# Antibody Fv variants against KhpA

The target was the bacterial RNA-binding protein KhpA: MRYFLELVLQRLIRHPDDVDLRQIEETGHTTFQISVHPEDIGRVIGRNGKTINAIRGVLNAAGSRSDTRVTVQLFENSAA

The starting Fv, numbered sequentially along each chain: VH: QVQLQESGAGLVKPSETLSLTCGVAGGSISDYSWSWIRQPPGKGLEWIGEIGIGGVTYYNPSLKSRVTISVDTSKSQFSLKLSSVTAADTAVYYCARLAQGLHVIEGLDYWGQGTLVTVSS VL: DIQMTQSPSILSASVGDRVTITCRASQSIGRYLAWYQQKPGKAPTLVIYDASTLQSGVPSRFSGTESGTEFTLTISSLQPDDFATYYCQQLHSTPFTFGQGTKLEIK

In silico complex, binder last:
């Protein structure tokens, strides 16, 4: 799951040095917290949320095989 | 504005299959997770299961062997089948949308009005 | 399965009262907790999600808080429209269980 998400983000973002990806494992629930540069947030979301929802679908398909719900949270990093 | 409407037979005989359809208007069915919930008369809410983005299903273990949830994106509908029903399956059945925002799961934000299904000979 | 225990089962109160309803999870659920209001003969409606965030259109007299595995719904000044049954739901792990409900009725 994590490596898939990292590969997808590499294709979408223009500011790779500003990406923070945190993974929180709990029984029955995995959370990915993705922070990206403000200029990249729209590319990760996609038109009408299509991109972020596609990511959520793939991750949940993988998680369901082990009865794990997967949550993807998306944040903007503070731009200084 | 999203609107959900349950439809299906209100009377089902014991041992037969309960079958309901939820029509979804005003939104994209492929962009959300969709749930079935039931409420026996005078009692609390019980989560039956969901069908998520990409067609991933999760079922309440108490019902798992009897439950099938499916989606038909071309008709903007999702469905519930519950096999081998008994009187204990008499309930109001609701369909609902599970929304997810940027940072949080936003809960079941739209519900159908509910439909009573009675299991009786 | 995660058990959600609500208290009280029935709460009698008067217009203007401050009321609290508590929901306790049998294990950690983070902030994956929603509150619903249900009036007789109607579908539930979402009041609060993410433990403390008000759904659009919900009056500000409603608030939610969390402490560990305990979650509280508060109505700061009860209005006639608030008499209903309230349910919590955990959205952490399937099955996404509900509490048994709290009936808030006029005193």
């Amino acid at each position: 799951m994590r490596y898939f998400l990292e590969l997808v983000l590499q294709r979408l973002i223009r500011h790779p040095d500003d990406v923070d990806l945190r993974q929180i494992e709990e029984t029955g629930h995995t959370t990915f917290q993705i922070s990206v540069h403000p200029e990249d947030i729209g590319r990760v979301i996609g038109r009408n949320g299509k991109t972020i929802n596609a990511i959520r679908g793939v991750l949940n398909a993988a998680g369901s095989r082990s009865d794990t719900r997967v949550t993807v949270q998306l944040f903007e990093n503070s731009a200084a | 504005q999203v609107q959900l409407q349950e439809s299906g037979a209100g009377l089902v005989k014991p041992s037969e299959t309960l079958s309901l359809t939820c029509g979804v208007a005003g939104g994209s069915i492929s962009d959300y997770s969709w749930s079935w919930i039931r409420q026996p008369p005078g009692k609390g809410l019980e989560w039956i299961g969901e069908i998520g983005i990409g067609g991933v299903t999760y079922y309440n273990p108490s019902l798992k062997s009897r439950v099938t949830i499916s989606v038909d994106t071309s008709k903007s509908q999702f469905s519930l089948k519950l096999s081998s029903v008994t009187a204990a399956d008499t309930a109001v059945y609701y369909c609902a949308r599970l929304a997810q925002g940027l940072h949080v799961i936003e809960g079941l934000d739209y519900w159908g009005q509910g439909t009573l299904v009675t299991v009786s000979s | 399965d995660i058990q959600m225990t609500q208290s009280p089962s029935i709460l009698s109160a008067s217009v203007g009262d401050r009321v609290t309803i508590t929901c306790r999870a049998s294990q950690s659920i983070g902030r994956y907790l929603a509150w619903y209001q249900q009036k007789p003969g109607k579908a539930p409606t979402l009041v609060i999600y993410d433990a403390s965030t008000l759904q659009s259109g919900v009056p500000s007299r409603f608030s939610g808080t969390e402490s560990g595995t305990e979650f509280t719904l508060t109505i700061s000044s009860l209005q006639p429209d608030d008499f209903a049954t309230y349910y919590c739901q955990q959205l952490h792990s399937t099955p996404f269980t509900f509490g048994q409900g709290t009936k808030l009725e006029i005193k």

All structures and binding outcomes here were predicted by computer, and none was measured in the lab.

## VH L102F

VH L102F, in CDR-H3, was predicted to be harmful. VH Leu102 had rested against target Ile45 and formed a backbone-to-backbone hydrogen bond with target Leu74. With phenylalanine, the complex could not be modelled reliably. The larger ring may have fitted poorly where the two backbones met.

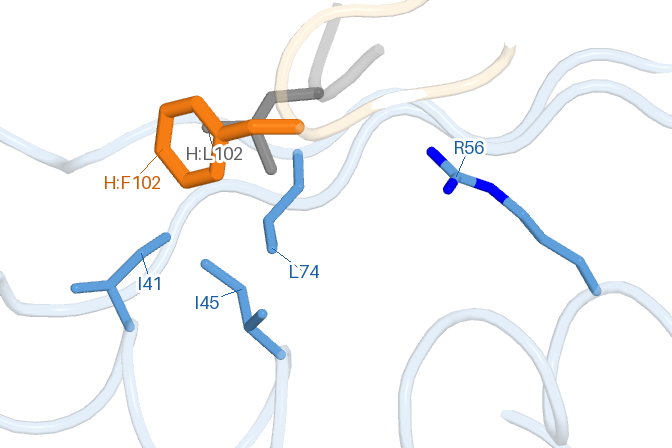
VH L102F near target Ile45 and Leu74, with the old side chain gray, the new one orange and target residues blue. Dashes in these pictures mark polar contacts in a single prediction; the text counts only contacts that most of the models share.

## VH Y58N/H103Y and VL Y32F

Combining VH Y58N/H103Y with VL Y32F weakened predicted binding. VH Tyr58 in CDR-H2 had hydrogen-bonded to target Asn60 and touched Ser64. VH His103 in CDR-H3 had engaged the target strand from Gln73 to Phe75, while VL Tyr32 in CDR-L1 had met target His29 and Thr31. No dependable structure emerged, and no single change could be blamed.

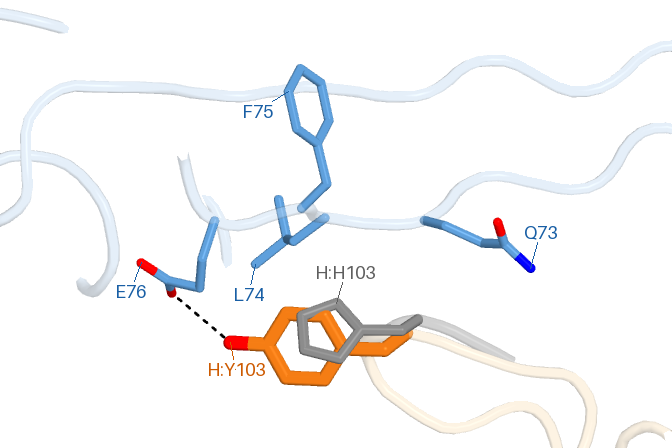
VH H103Y beside target Gln73, Leu74 and Phe75.

## VL Y32F

On its own, VL Y32F was predicted to be harmless. Removing the hydroxyl cost the hydrogen bond to target Thr31, and the ring lay against target Thr71 instead of His29. This suggested that the previous variant's loss involved its VH changes. Lacking any gain, the change was not kept.

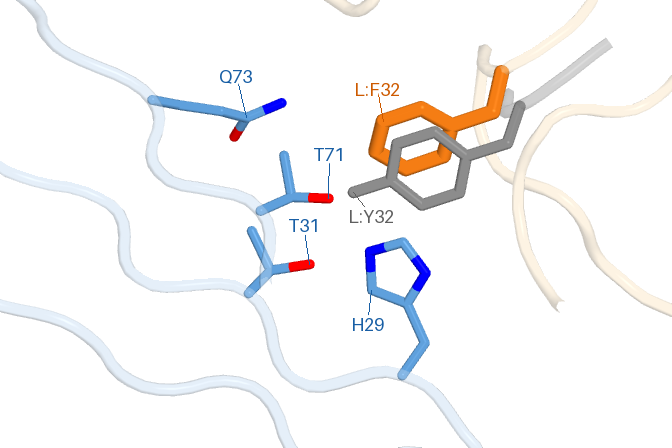
VL Y32F among target His29, Thr31 and Thr71.

## VL G30S

VL G30S, in CDR-L1, left predicted binding about the same. The glycine had made no lasting target contact, and serine only grazed target Glu26, probably too lightly to matter. The starting Fv remained the current lead.

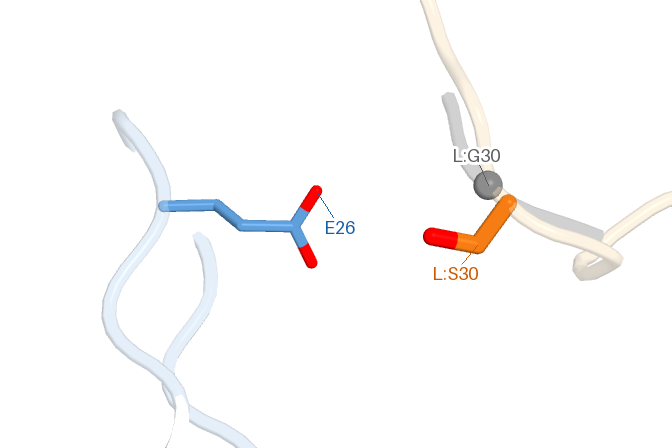
VL G30S near target Glu26.

## VH I53L/G101A and VL S28T

The variant with VH I53L/G101A and VL S28T had weaker predicted binding. VH Ile53 in CDR-H2 had sat against a target helix at Asn53 and Gly57, and the backbone of VH Gly101 in CDR-H3 had hydrogen-bonded to target Arg56. VL Ser28 in CDR-L1 had only brushed target Glu26. Altered branching or an added methyl could have disturbed the fit at the helix, but the new model was too uncertain to tell.

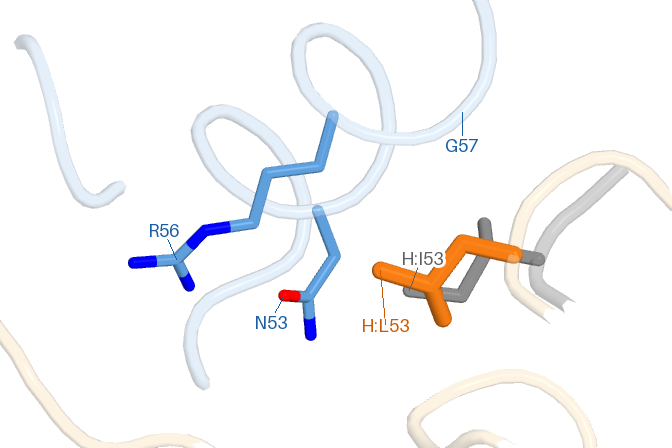
VH I53L beside target Asn53, Arg56 and Gly57.

## VH G52L/I105L

VH G52L/I105L was predicted to be helpful and became the current lead. In CDR-H2, VH Gly52 had lacked a stable contact, whereas leucine reached target Asn60 and Arg69. In CDR-H3, VH Ile105 had skimmed target Thr71, and leucine made similarly faint contact with Arg69 and Thr71.

Nearby, VH Tyr58 gained packing against target Arg69 but lost its hydrogen bond to Asn60. VH Ile53 lost contact with target Gly57, as did VH Val56 with target Asn60. Filling space at VH position 52 was a plausible source of the gain, although the two changes were not separated here.

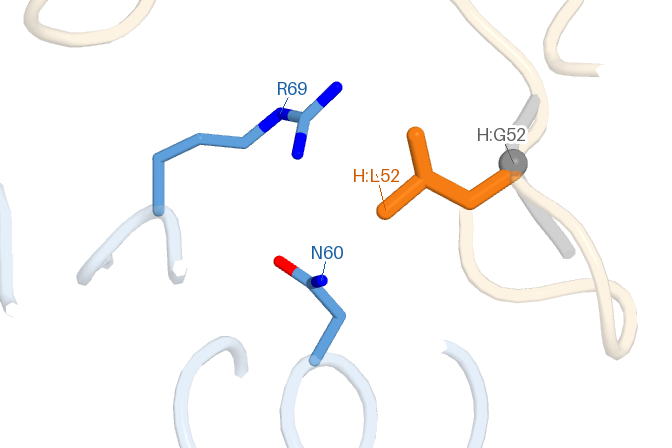
VH G52L with target Asn60 and Arg69.

## VH Y58N/L105M and VL Y32W

With VH Y58N/L105M and VL Y32W, predicted binding was weaker than for the current lead. VH Tyr58 had lain against target Ser64 and Arg69 and hydrogen-bonded to the Thr68 backbone, a span that asparagine would struggle to cover. VH Leu105 had made only marginal contact, and VL Tyr32 had met target His29, Thr31 and Thr71, where tryptophan might have been crowded. Without a trustworthy structure, the cause stayed open.

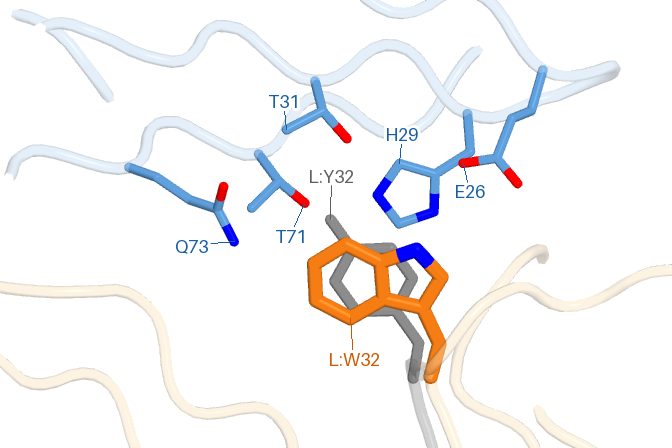
VL Y32W near target His29, Thr31 and Thr71.

## VH Y58L/L102W

VH Y58L/L102W was predicted to be very harmful. Leucine at VH position 58 lacked the ring and hydroxyl that had met target Ser64, Thr68 and Arg69, and tryptophan added considerable bulk where VH Leu102 had touched target Ile45. The Fv could not be placed with confidence. Either change might have been responsible, though VH L102F had already suggested that rings fitted poorly at that position.

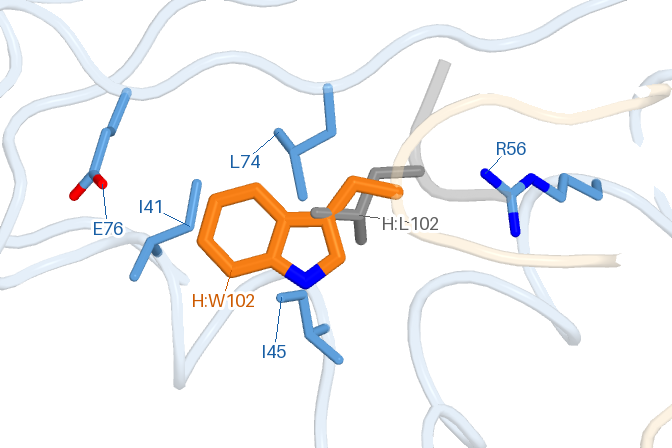
VH L102W near target Ile41, Ile45 and Leu74.

## VL Y32F on the VH G52L/I105L background

VL Y32F was again predicted to be harmless and was not carried forward. The ring kept its contacts with target His29 and Thr71. The hydrogen bond to target Thr31 disappeared, perhaps offset by a new one from VL Ser93 to the backbone of target Thr27.

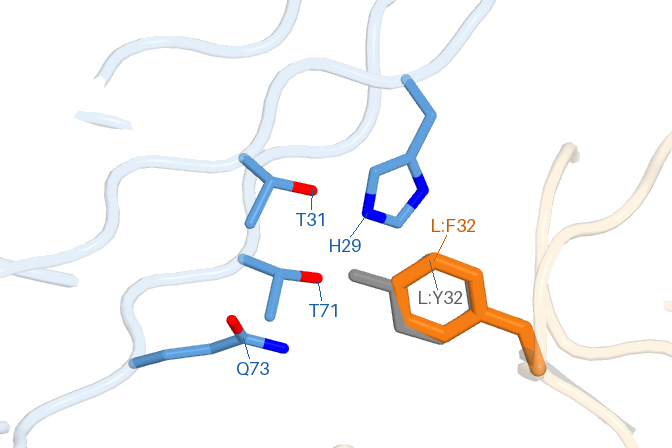
VL Y32F with target His29, Thr31, Thr71 and Gln73.

## VH L52S

VH L52S made predicted binding much weaker. A small polar side chain replaced the leucine that had covered target Asn60 and Arg69, and no reliable complex resulted. This supported a preference for nonpolar bulk here. Because the starting Fv had managed with glycine, however, lost packing may not have been the whole explanation.

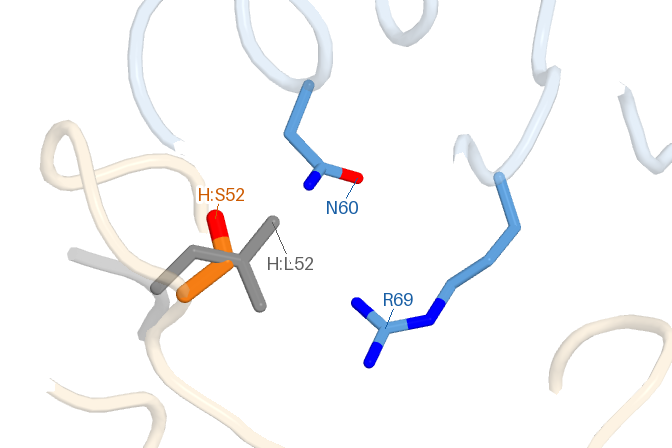
VH L52S beside target Asn60 and Arg69.

## VL F96L

VL F96L, in CDR-L3, gave much stronger predicted binding and joined the current lead. Both side chains leaned on target Arg69, so that contact alone did not explain the gain.

The differences appeared in VH. The backbone of VH Ile53 gained a hydrogen bond to target Asn60, and VH Val56 picked up target Asn60 and Ser64. VH Leu52 and Tyr58 lost their packing against target Arg69, and VH Asp31 lost its backbone hydrogen bond to target Asn53. The smaller side chain may have let the Fv settle better against the target helix.

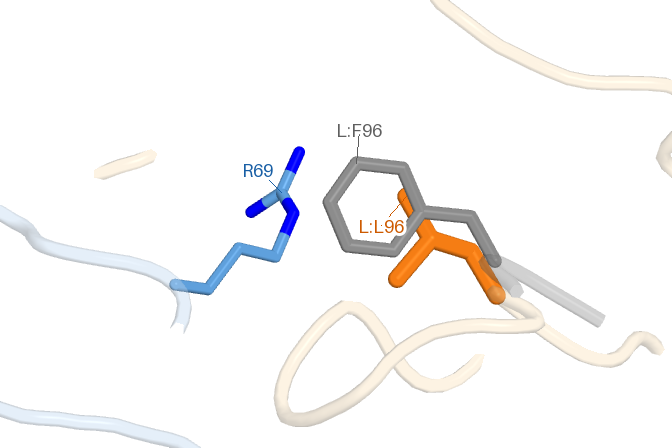
VL F96L next to target Arg69.

## VH I53Y and VL L91Q

Together, VH I53Y and VL L91Q were predicted to be harmful. VH Ile53 had contacted target Asn53 and Arg56, with a backbone hydrogen bond to Asn60. Tyrosine touched target Asn53 and Ala54 and lacked that bond. VL position 91 in CDR-L3 kept its backbone hydrogen bond to target Arg69.

Elsewhere, VH Val56 lost target Ser64, and VL Tyr32 lost a hydrogen bond to target His29. The bulky new ring may have shifted CDR-H2, but a cost from the glutamine could not be excluded.

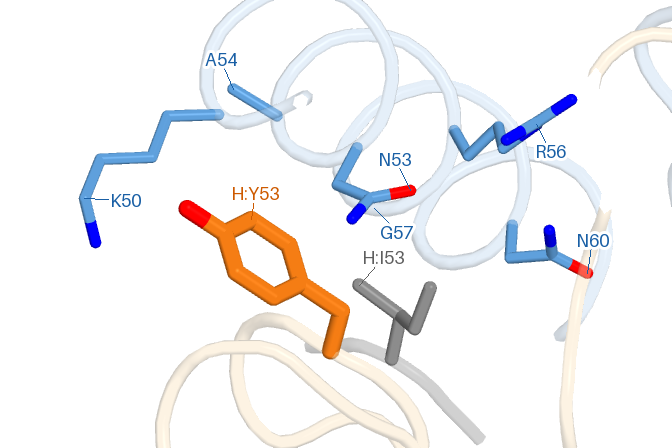
VH I53Y near target Asn53, Ala54, Arg56 and Asn60.

## VL Y32F on the VL F96L background

Adding VL Y32F to the current lead made little difference to predicted binding, and it was left out. Phenylalanine gave up hydrogen bonds to target His29 and Thr31 but stayed against His29 and Thr71, while VH Glu106 gained a hydrogen bond to target Thr71. The hydroxyl once more appeared dispensable.

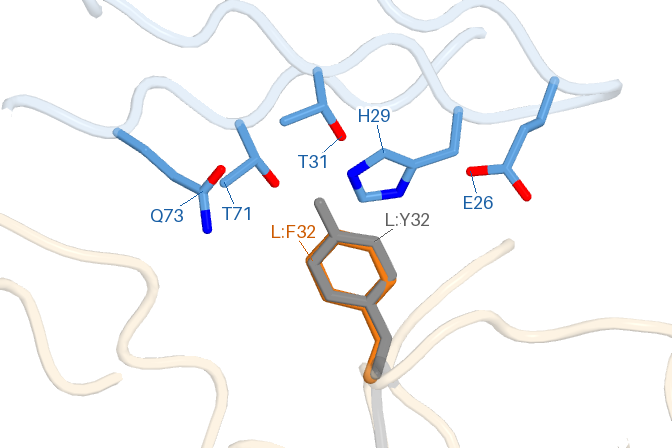
VL Y32F alongside target Glu26, His29, Thr31 and Thr71.

## VH A99F

VH A99F, in CDR-H3, was predicted to be harmless but was not retained. Neither alanine nor phenylalanine made a persistent target contact, so the added ring apparently had nothing to engage.

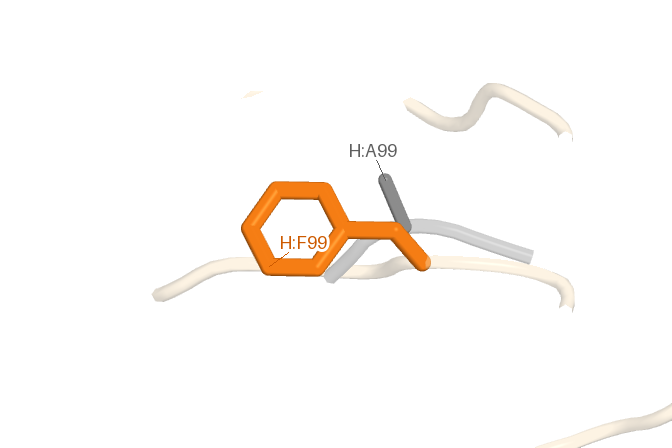
VH A99F, with no target residue close enough to be drawn.

## VH H103E and VL Y32F/T94A

VH H103E with VL Y32F/T94A strengthened predicted binding, and all three changes were kept. VH Glu103 lay against target Phe75, as histidine had. VL Phe32 retained packing with target His29 and Thr71 without tyrosine's hydrogen bonds. In CDR-L3, VL Thr94 had pressed against target Arg69, which alanine scarcely reached. VH Gln100 also gained a hydrogen bond to the backbone of target Val72.

Since VL Y32F alone had been neutral, the benefit probably involved one or both of the other changes, but neither was tested alone.

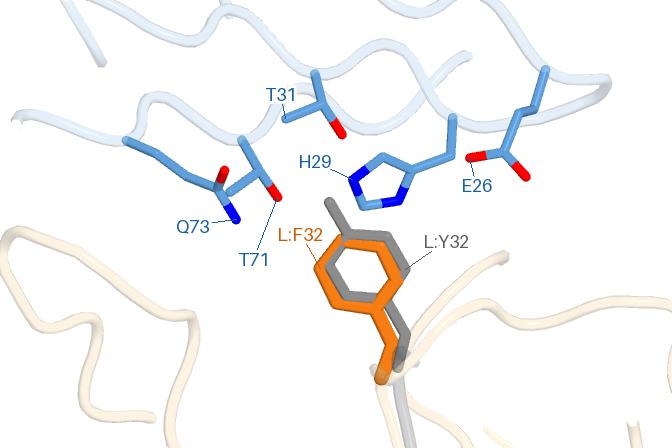
VL Y32F shown with target His29, Thr31 and Thr71.

## VH G52L/H103E/I105L and VL Y32F/T94A/F96L

The best design overall carried these six changes and had much stronger predicted binding than the starting Fv, with a confidently modelled interface.

Its sequence was: VH: QVQLQESGAGLVKPSETLSLTCGVAGGSISDYSWSWIRQPPGKGLEWIGEILIGGVTYYNPSLKSRVTISVDTSKSQFSLKLSSVTAADTAVYYCARLAQGLEVLEGLDYWGQGTLVTVSS VL: DIQMTQSPSILSASVGDRVTITCRASQSIGRFLAWYQQKPGKAPTLVIYDASTLQSGVPSRFSGTESGTEFTLTISSLQPDDFATYYCQQLHSAPLTFGQGTKLEIK

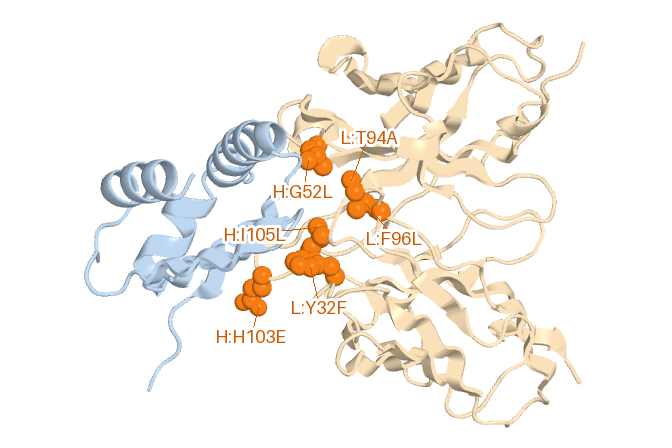
The whole final complex, with the target pale blue, the Fv pale orange and side chains that differ from the start as orange spheres.

## What the predictions favored against KhpA

Along the target helix from Asn53 to Ser64, the predictions favored aliphatic side chains at VH Leu52, Ile53 and Val56. Target Arg69 was a hub, meeting an acid at VH Glu50, a ring at VH Tyr58, the backbone of VL Leu91 and the side chain of VL Leu96. Leucine in place of phenylalanine at VL position 96 was the clearest isolated gain. VH Asp31 kept a salt bridge to target Lys50, though neither it nor VH Glu50 was varied.

CDR-H3 met target Arg56 and the Val72 to Phe75 strand through VH Gln100, Gly101, Leu102 and Glu103, combining packing with backbone hydrogen bonds. VL His92 engaged target Glu26 and His29, and either tyrosine or phenylalanine suited VL position 32.

The predictions argued most directly against aromatic bulk at VH position 102 and serine at VH position 52. Replacing VH Ile53, Tyr58 or Gly101, or placing tryptophan at VL position 32, looked unfavorable but was tested only in combinations. Larger side chains at VL position 30 and VH position 99, which made little or no target contact, brought no predicted benefit.